Nanobody variants against a nuclear transport factor 2 family protein

The target is a nuclear transport factor 2 family protein from Alphaproteobacteria.

Target sequence: MRRDAELLDAIQTYFDALYTCDLALFDRIFHPACSLFDADEGRITVDPIADYRAVIAKRVSPASRGQDREDDIILIDWLSEKAATVKVRLRIHANIFIDHLCFARGEEGWRIVAKVWHLESVRA

Starting nanobody, numbered sequentially along the chain: QLQLVESGGGLVQAGGSMRLSCAASGSGRHYVMGWHRQAPGKQRELVAAIYSGKAFYDDSVKGRFTISRDNTKNTVYLQMNSLKVEDTAVYYCARLDILNYYQTYWGQGTQVTVSS

Folding the sequences together gives this model.
Amino acid sequence: MRRDAELLDAIQTYFDALYTCDLALFDRIFHPACSLFDADEGRITVDPIADYRAVIAKRVSPASRGQDREDDIILIDWLSEKAATVKVRLRIHANIFIDHLCFARGEEGWRIVAKVWHLESVRA
Amino acid sequence: QLQLVESGGGLVQAGGSMRLSCAASGSGRHYVMGWHRQAPGKQRELVAAIYSGKAFYDDSVKGRFTISRDNTKNTVYLQMNSLKVEDTAVYYCARLDILNYYQTYWGQGTQVTVSS
Repeated sequence: MRRDAELLDAIQTYFDALYTCDLALFDRIFHPACSLFDADEGRITVDPIADYRAVIAKRVSPASRGQDREDDIILIDWLSEKAATVKVRLRIHANIFIDHLCFARGEEGWRIVAKVWHLESVRA
Repeated sequence: QLQLVESGGGLVQAGGSMRLSCAASGSGRHYVMGWHRQAPGKQRELVAAIYSGKAFYDDSVKGRFTISRDNTKNTVYLQMNSLKVEDTAVYYCARLDILNYYQTYWGQGTQVTVSS
């Protein structure tokens, strides 16, 4: 079934969007109603996607610094043919993040509708 | 305006100990505090970092250096034990905002010199 290939392509688009800070890739993979959540500091923090987009638009990208990529898919947990939670790990500069990405597939393809993230480690 | 002020550097003999302090002003969320060092002719390198109570270390200093943070004083410390001549460098306190533009804010640096 090509659903696995479509979702894998969507996950790769996510990795590429964060590596390059390319807004076209960002807009393709994030649903406009998406928010980012974390509890790293003991409270639930929410960042609406529009706010995160504004940050991405001005962020110094890993690509601009020629950084080696460290992108890993840890788990794909299918809810249905059109919904999955994907656990990933990725590097952005010195930071290693681990994410739960909630994907849903609509008429325009797969999009992230929620992201919960954690800073796993800091490397030299 | 964010300011980072280092203190505690100086001259120490090999095998000795030294504690660096970094007083930070300003507020924010989702940032990493850390110490970097730069030896003459070398690139600045991460030594230790602390985020949400978790410490991270470069392999060259594990077991000898300890980073800690006093949130009530907004101060980050680097305890350096078993110092080696190779630890000689200018040490910089740094703050990296991980949700913003990934801007790093640097202190002025403090010289640490380890003599044999």

All structures and outcomes here are computed rather than measured, with each effect judged by comparing predicted interfaces.

The first design makes the mutation Asp58Met in the nanobody's CDR2, where the aspartate only grazes target Ala124. Predicted binding is essentially unchanged, so the starting sequence remains the working design. The methionine finds no lasting contact, which suggests that this side chain contributes little to the interface.

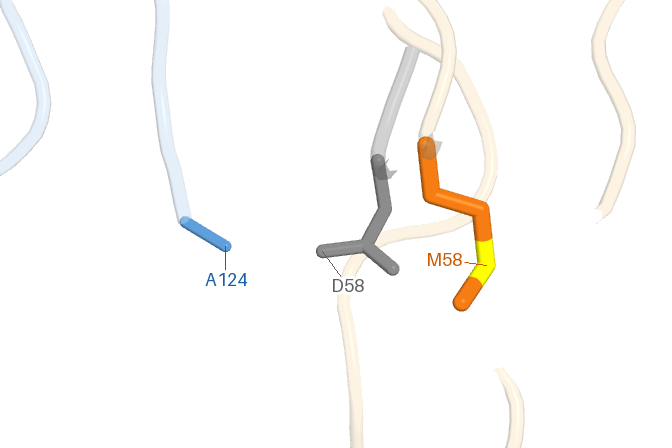
Asp58Met near target Ala124, with the old side chain in gray, the new one in orange and the target in blue. Only one of the repeated predictions is pictured each time, with dashes for its possible hydrogen bonds; a bond that most other predictions lack is treated as absent in the text.

Phe56Ile, also in CDR2, replaces a ring that rests against target Ser121 and Val122. This design scores below the working design and is set aside. It has no reliable predicted pose, so its contacts cannot explain the result. One possibility is that a branched side chain covers this stretch of target strand less well than a flat ring.

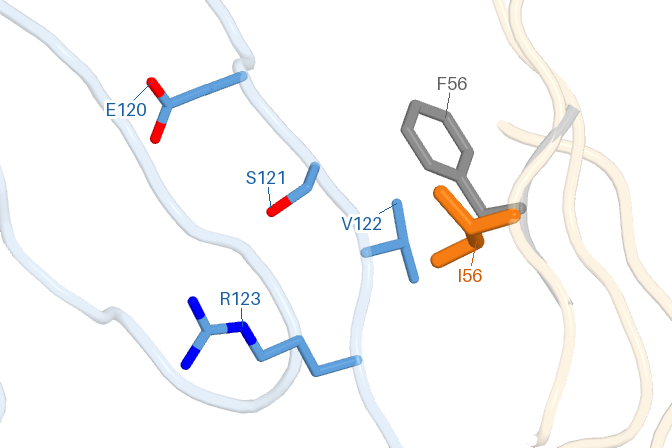
Phe56Ile laid onto the earlier design's pose, with target Glu120, Ser121, Val122 and Arg123.

Lys54Arg changes a CDR2 residue that has no consistent contact with the target. Predicted binding is improved, and this becomes the working design. Arg54 forms hydrogen bonds to the backbone of target Leu119 and Glu120. Since lysine and arginine are both positive, the gain probably comes from arginine's longer reach and its flat guanidinium group, which can donate hydrogen bonds to neighboring carbonyls along a strand.

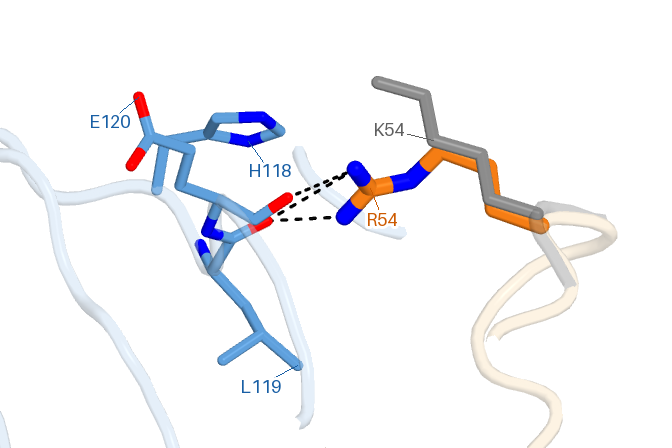
Lys54Arg beside target His118, Leu119 and Glu120.

In CDR3, Tyr101Pro removes a ring that lies against Val55 and Lys58 on a target helix. Predicted binding is reduced, and the tyrosine stays. The proline touches target His93 instead, and other contacts shift: binder His30 stops packing against target Asp38 and Glu41, and binder Ala49 loses target Val122, while a few new contacts form elsewhere. Both the missing ring and proline's constraint on the backbone could contribute.

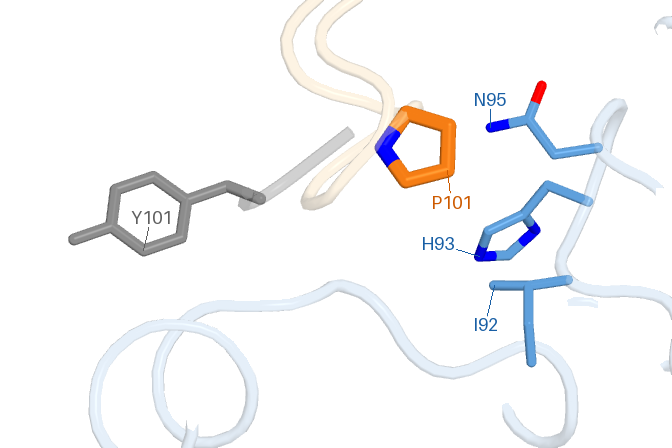
Tyr101Pro with the old binder laid onto the new pose, showing target Ile92, His93 and Asn95.

Ala49Glu alters a CDR2 position whose methyl group sits against target Val122. The result scores far below the working design and is dropped. No dependable pose emerges, but the chemistry suggests a reason: a larger, charged side chain would be hard to accommodate against a valine, which offers it no polar partner.

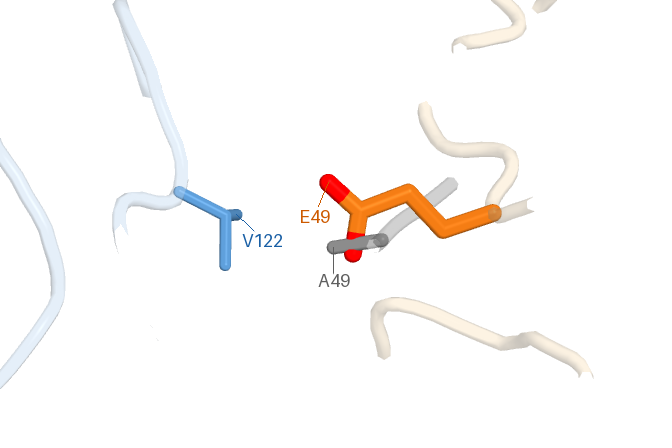
Ala49Glu next to target Val122.

The next design combines Tyr51Arg in CDR2 with Tyr102Val in CDR3. Binder Tyr51 hydrogen bonds to target Asp40 and lies against both it and Leu119, while binder Tyr102 contacts target Arg59, Ile92, His93 and Phe97. Together the mutations reduce predicted binding, and neither is kept. Arg51 makes salt bridges to target Asp38, Asp40 and Glu41, and Val102 touches target Lys58. Meanwhile, binder His30 loses its packing on target Asp38 and its contacts with Glu41. The new salt bridges apparently do not make up for what is lost, although the cost cannot be assigned to either mutation alone.

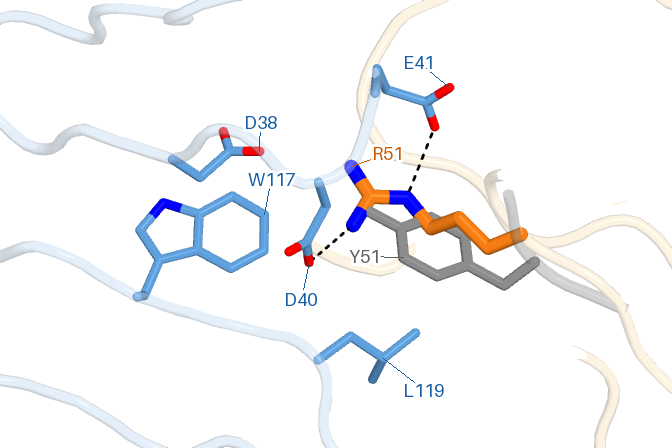
Tyr51Arg among target Asp38, Asp40, Glu41, Trp117 and Leu119.

Val32Leu in CDR1 comes paired with Ser52Arg in CDR2. The valine touches target Val122, and the serine hydrogen bonds to the backbone of target Asp40. Predicted binding is sharply reduced, so both original residues remain. The variant cannot be placed on the target with confidence. Each mutation adds bulk where a small residue already reaches the target, so crowding at either site is plausible.

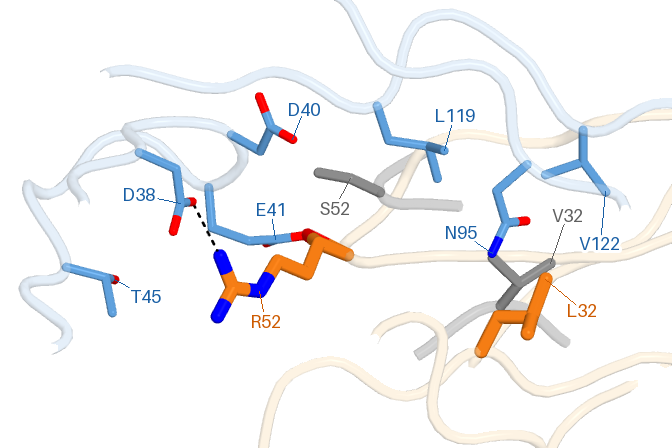
Ser52Arg and Val32Leu, with target residues including Asp38, Asp40, Glu41 and Val122.

Leu96Glu changes a CDR3 leucine that only brushes target Asn95. It scores above the working design and takes its place. Glu96 forms a hydrogen bond to that asparagine. A carboxylate can accept a hydrogen bond from an amide, which a leucine side chain cannot do, so the mutation seems to turn a marginal contact into a useful one.

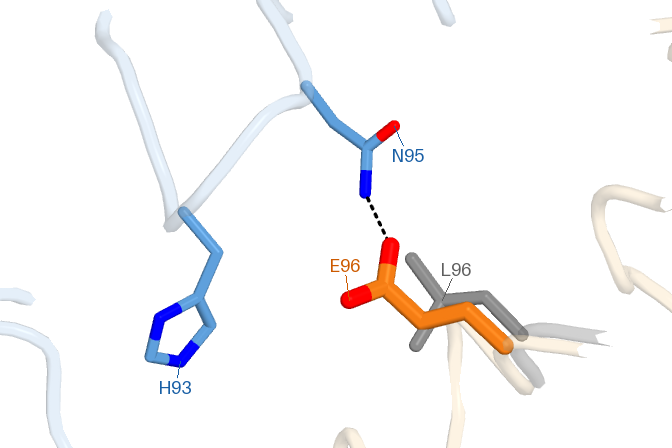
Leu96Glu near target His93 and Asn95.

Tyr101Phe removes the hydroxyl from a CDR3 residue that rests on target Val55 and Lys58 and, in the working design, shares a backbone hydrogen bond with target Val60. The two designs score about the same, and tyrosine is retained. Phenylalanine preserves all of those contacts, so the hydroxyl appears dispensable.

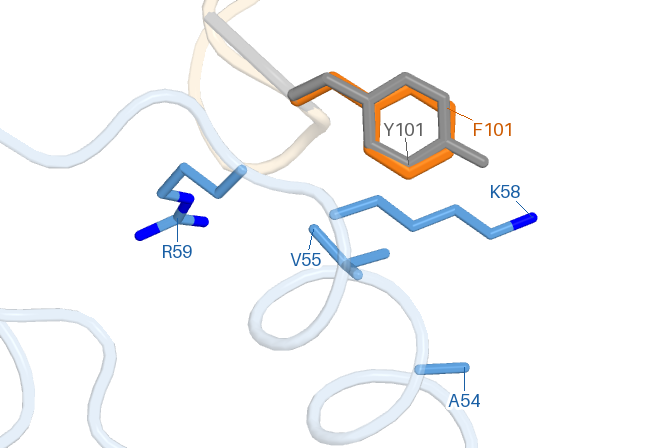
Tyr101Phe with target Ala54, Val55, Lys58 and Arg59.

Phe56His returns to the CDR2 ring that covers target Ser121 and Val122. Predicted binding is greatly reduced, and the mutation is discarded. Histidine touches the same two residues, so the contacts alone do not explain the drop. It is smaller and more polar than phenylalanine, and taken with the isoleucine result, this suggests that the site favors a side chain that is both flat and hydrophobic.

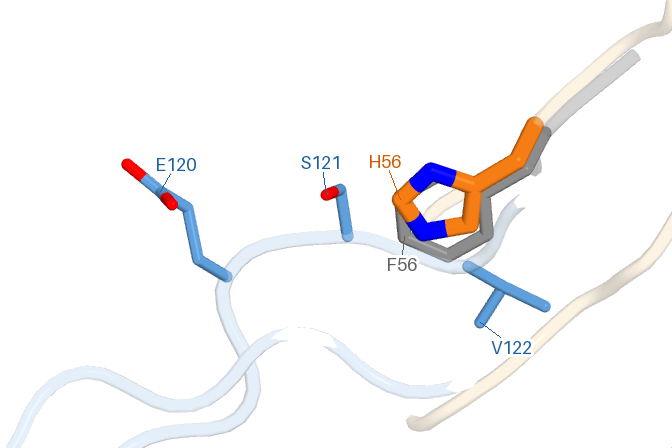
Phe56His against target Glu120, Ser121 and Val122.

Tyr102Leu replaces the CDR3 ring that contacts target Arg59, Ile92, His93 and Phe97. There is no clear change in predicted binding, and the working design keeps its tyrosine. Leu102 only skims target Lys58 and Val60, but binder Tyr101 picks up target Arg59 and Ile92. The loop's hydrogen bonds also change, with binder Glu96 losing target Asn95 and binder Asn100 switching from target Arg59 to Val60. The neighboring ring may be compensating for the one removed.

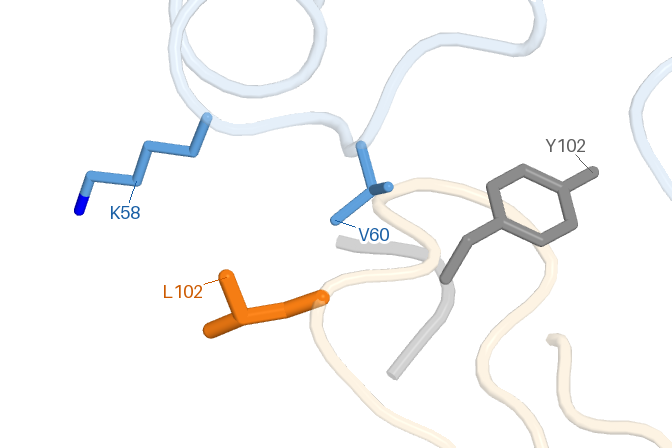
Tyr102Leu with the old binder laid onto the new pose, showing target Lys58 and Val60.

Tyr51Leu changes the CDR2 tyrosine that hydrogen bonds to target Asp40 and packs against Asp40 and Leu119. This design scores far below the working design and goes no further. Leucine keeps the contact with target Leu119 but loses Asp40 entirely, and binder Val32 parts from target Val122. Tyrosine probably suits the site because it serves two different neighbors, offering a ring to the leucine and a hydrogen bond donor to the aspartate.

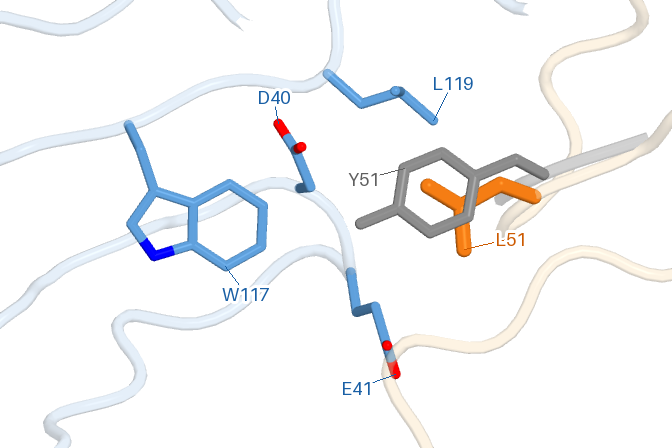
Tyr51Leu with target Asp40, Glu41, Trp117 and Leu119.

In CDR1, His30Met replaces a residue that hydrogen bonds to target Asp38, makes a backbone hydrogen bond to target Glu41, and lies against both as well as Thr45 and Trp117. Predicted binding is reduced, so histidine stays. Methionine retains the contacts with target Glu41 and Trp117 but gives up Asp38 and Thr45. Its side chain cannot donate a hydrogen bond to the aspartate, which is a likely part of the cost.

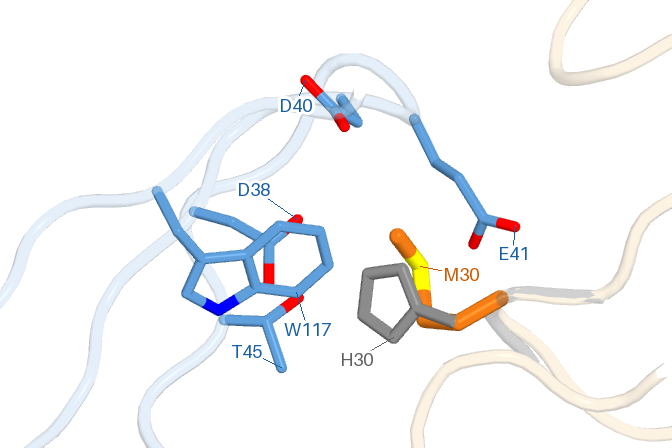
His30Met among target Asp38, Asp40, Glu41, Thr45 and Trp117.

Phe56Tyr and Tyr101Gly alter two binder rings at once, the first lying on target Ser121 and Val122 and the second on target Val55 and Lys58. The pair scores below the working design and is not carried forward. Tyr56 keeps the same partners, while Gly101 holds only the backbone hydrogen bond to target Val60. Binder Arg54 also loses its bond to target Glu120. Lost packing on the helix and a more flexible loop are plausible causes, but the added hydroxyl at position 56 could matter too.

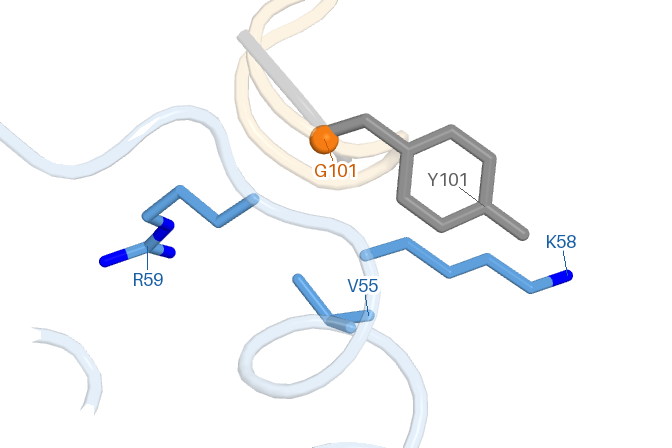
Tyr101Gly beside target Val55, Lys58 and Arg59.

Leu99Trp and Tyr102Val are both in CDR3. The leucine touches target Trp117 and makes a backbone hydrogen bond to target Arg59, and the tyrosine lies against target Arg59, Ile92, His93 and Phe97. Predicted binding is improved, and both mutations enter the working design. Trp99 keeps the leucine's contacts and also reaches target Leu36, Asp47, Tyr52 and Val55. Val102 touches only target Lys58, while binder Tyr101 takes over target Arg59, Ile92 and His93. The large indole plausibly fills space between the target's strands and helix that leucine leaves open, though the tryptophan is not tested alone.

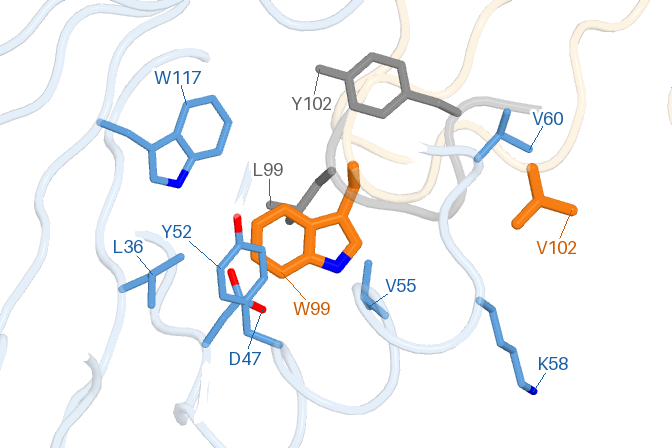
Leu99Trp and Tyr102Val, with target residues including Leu36, Asp47, Tyr52, Val55, Lys58 and Trp117.

Glu96Leu puts the starting residue back in place of the CDR3 glutamate that hydrogen bonds to target Asn95. It scores below the working design, so glutamate is kept. The leucine makes only glancing contact with target Ala94 and Asn95, and binder Tyr101 leaves target Arg59, Ile92 and His93. Glutamate now comes out ahead of leucine in two sequence backgrounds, which supports the idea that a polar partner for the asparagine helps.

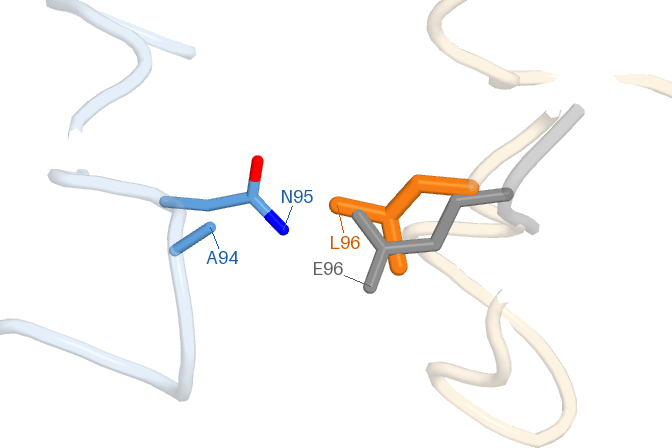
Glu96Leu near target Ala94 and Asn95.

Another CDR3 pair, Ile98Phe and Val102Tyr, changes an isoleucine that rests on target Phe97 and Leu119 and a valine that touches target Lys58. With both in place, predicted binding is improved, and this becomes the working design. Phe98 contacts target Trp117 as well as Phe97 and Leu119. Tyr102 packs against target Arg59, Ile92 and His93 and hydrogen bonds to target Asn95 and the Ile92 backbone, while binder Tyr101 returns to the helix. Fuller coverage of the hydrophobic strand surface and the added hydrogen bonds could each contribute, and this comparison does not separate them.

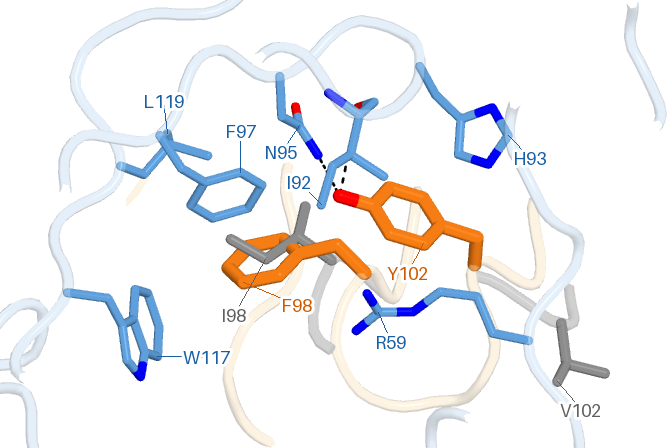
Ile98Phe and Val102Tyr with target Arg59, Ile92, His93, Asn95, Phe97, Trp117 and Leu119.

Asn100Pro changes a CDR3 residue that has no stable target contact in the working design. Predicted binding is reduced, and asparagine remains. Proline lightly touches target Val55 and Arg59, but its neighbors each lose something: binder Trp99 no longer reaches target Leu36, and binder Tyr101 loses its backbone hydrogen bond to target Val60. Proline's restricted backbone may disturb the loop shape that positions those residues.

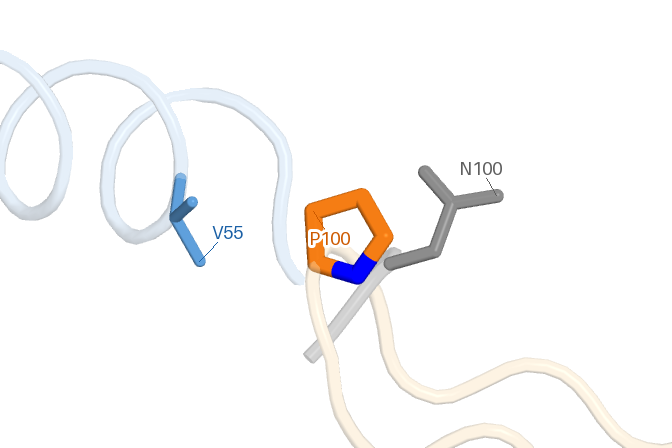
Asn100Pro next to target Val55.

His30Trp in CDR1 is combined with Arg54Ser in CDR2. The histidine hydrogen bonds to target Asp38 and Glu41 and touches target Trp117, and the arginine bonds to the backbone of target Leu119 and Glu120. This design scores far below the working design, and neither mutation is adopted. Trp30 lies against target Asp38, Thr45 and Trp117 without the histidine's hydrogen bonds, and Ser54 has no lasting contact. Binder Phe98, Trp99 and Tyr101 also lose some packing. Removing polar anchors from two loops is a likely cause, though each mutation's share is unknown.

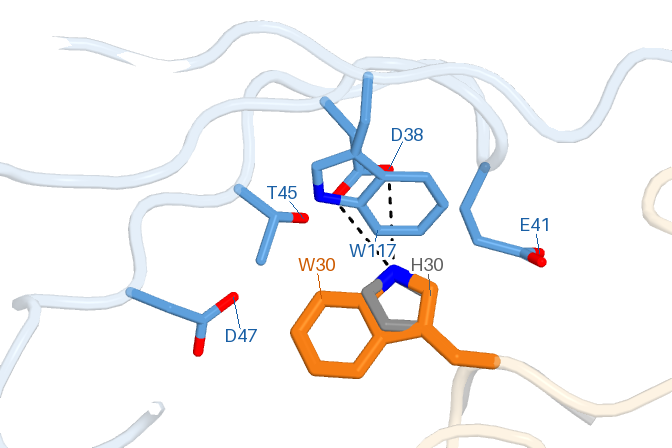
His30Trp among target Asp38, Glu41, Thr45, Asp47 and Trp117.

The best design overall is the one produced by Ile98Phe and Val102Tyr. It differs from the start by Lys54Arg, Leu96Glu, Ile98Phe and Leu99Trp, with position 102 back at its original tyrosine. It scores far above the starting nanobody, and its interface is predicted with confidence.

Final sequence: QLQLVESGGGLVQAGGSMRLSCAASGSGRHYVMGWHRQAPGKQRELVAAIYSGRAFYDDSVKGRFTISRDNTKNTVYLQMNSLKVEDTAVYYCAREDFWNYYQTYWGQGTQVTVSS

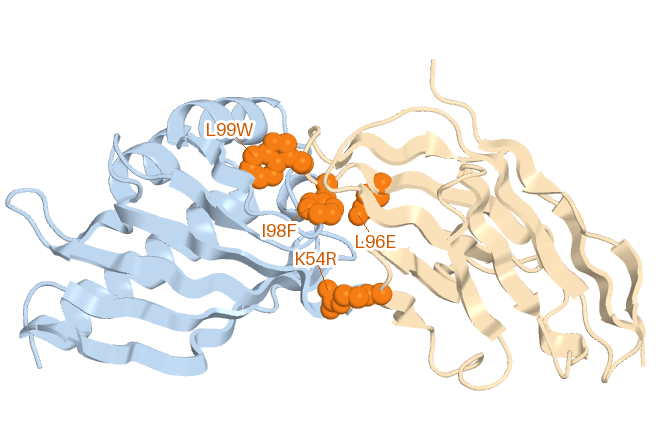
The whole final complex, with the target in pale blue, the binder in pale orange and the side chains that differ from the start as orange spheres.

Against this target, the predictions favor a CDR3 rich in aromatic side chains. Binder Phe98 covers target Phe97, Trp117 and Leu119, and binder Trp99 spans target Leu36, Asp47, Tyr52 and Val55, though each is tested only alongside another mutation. Binder position 101 favors a ring against the target helix, with tyrosine and phenylalanine doing about equally well. Position 102 is more tolerant, apparently because its neighbor can stand in for it, although the best design has tyrosine there.

Around that core, the predictions favor well-placed hydrogen bonds: binder His30 to target Asp38, binder Tyr51 and Ser52 to target Asp40, binder Arg54 to the backbone of target Leu119 and Glu120, and binder Glu96 to target Asn95. Near target Val122 they favor nonpolar binder residues, with phenylalanine at 56 and a small side chain at 49.

The predictions disfavor glutamate at binder position 49, isoleucine or histidine at 56, proline at 100 or 101, and added bulk at 32 and 52 together. They also weigh against trading the hydrogen-bonding side chains at 30, 51 and 96 for nonpolar ones.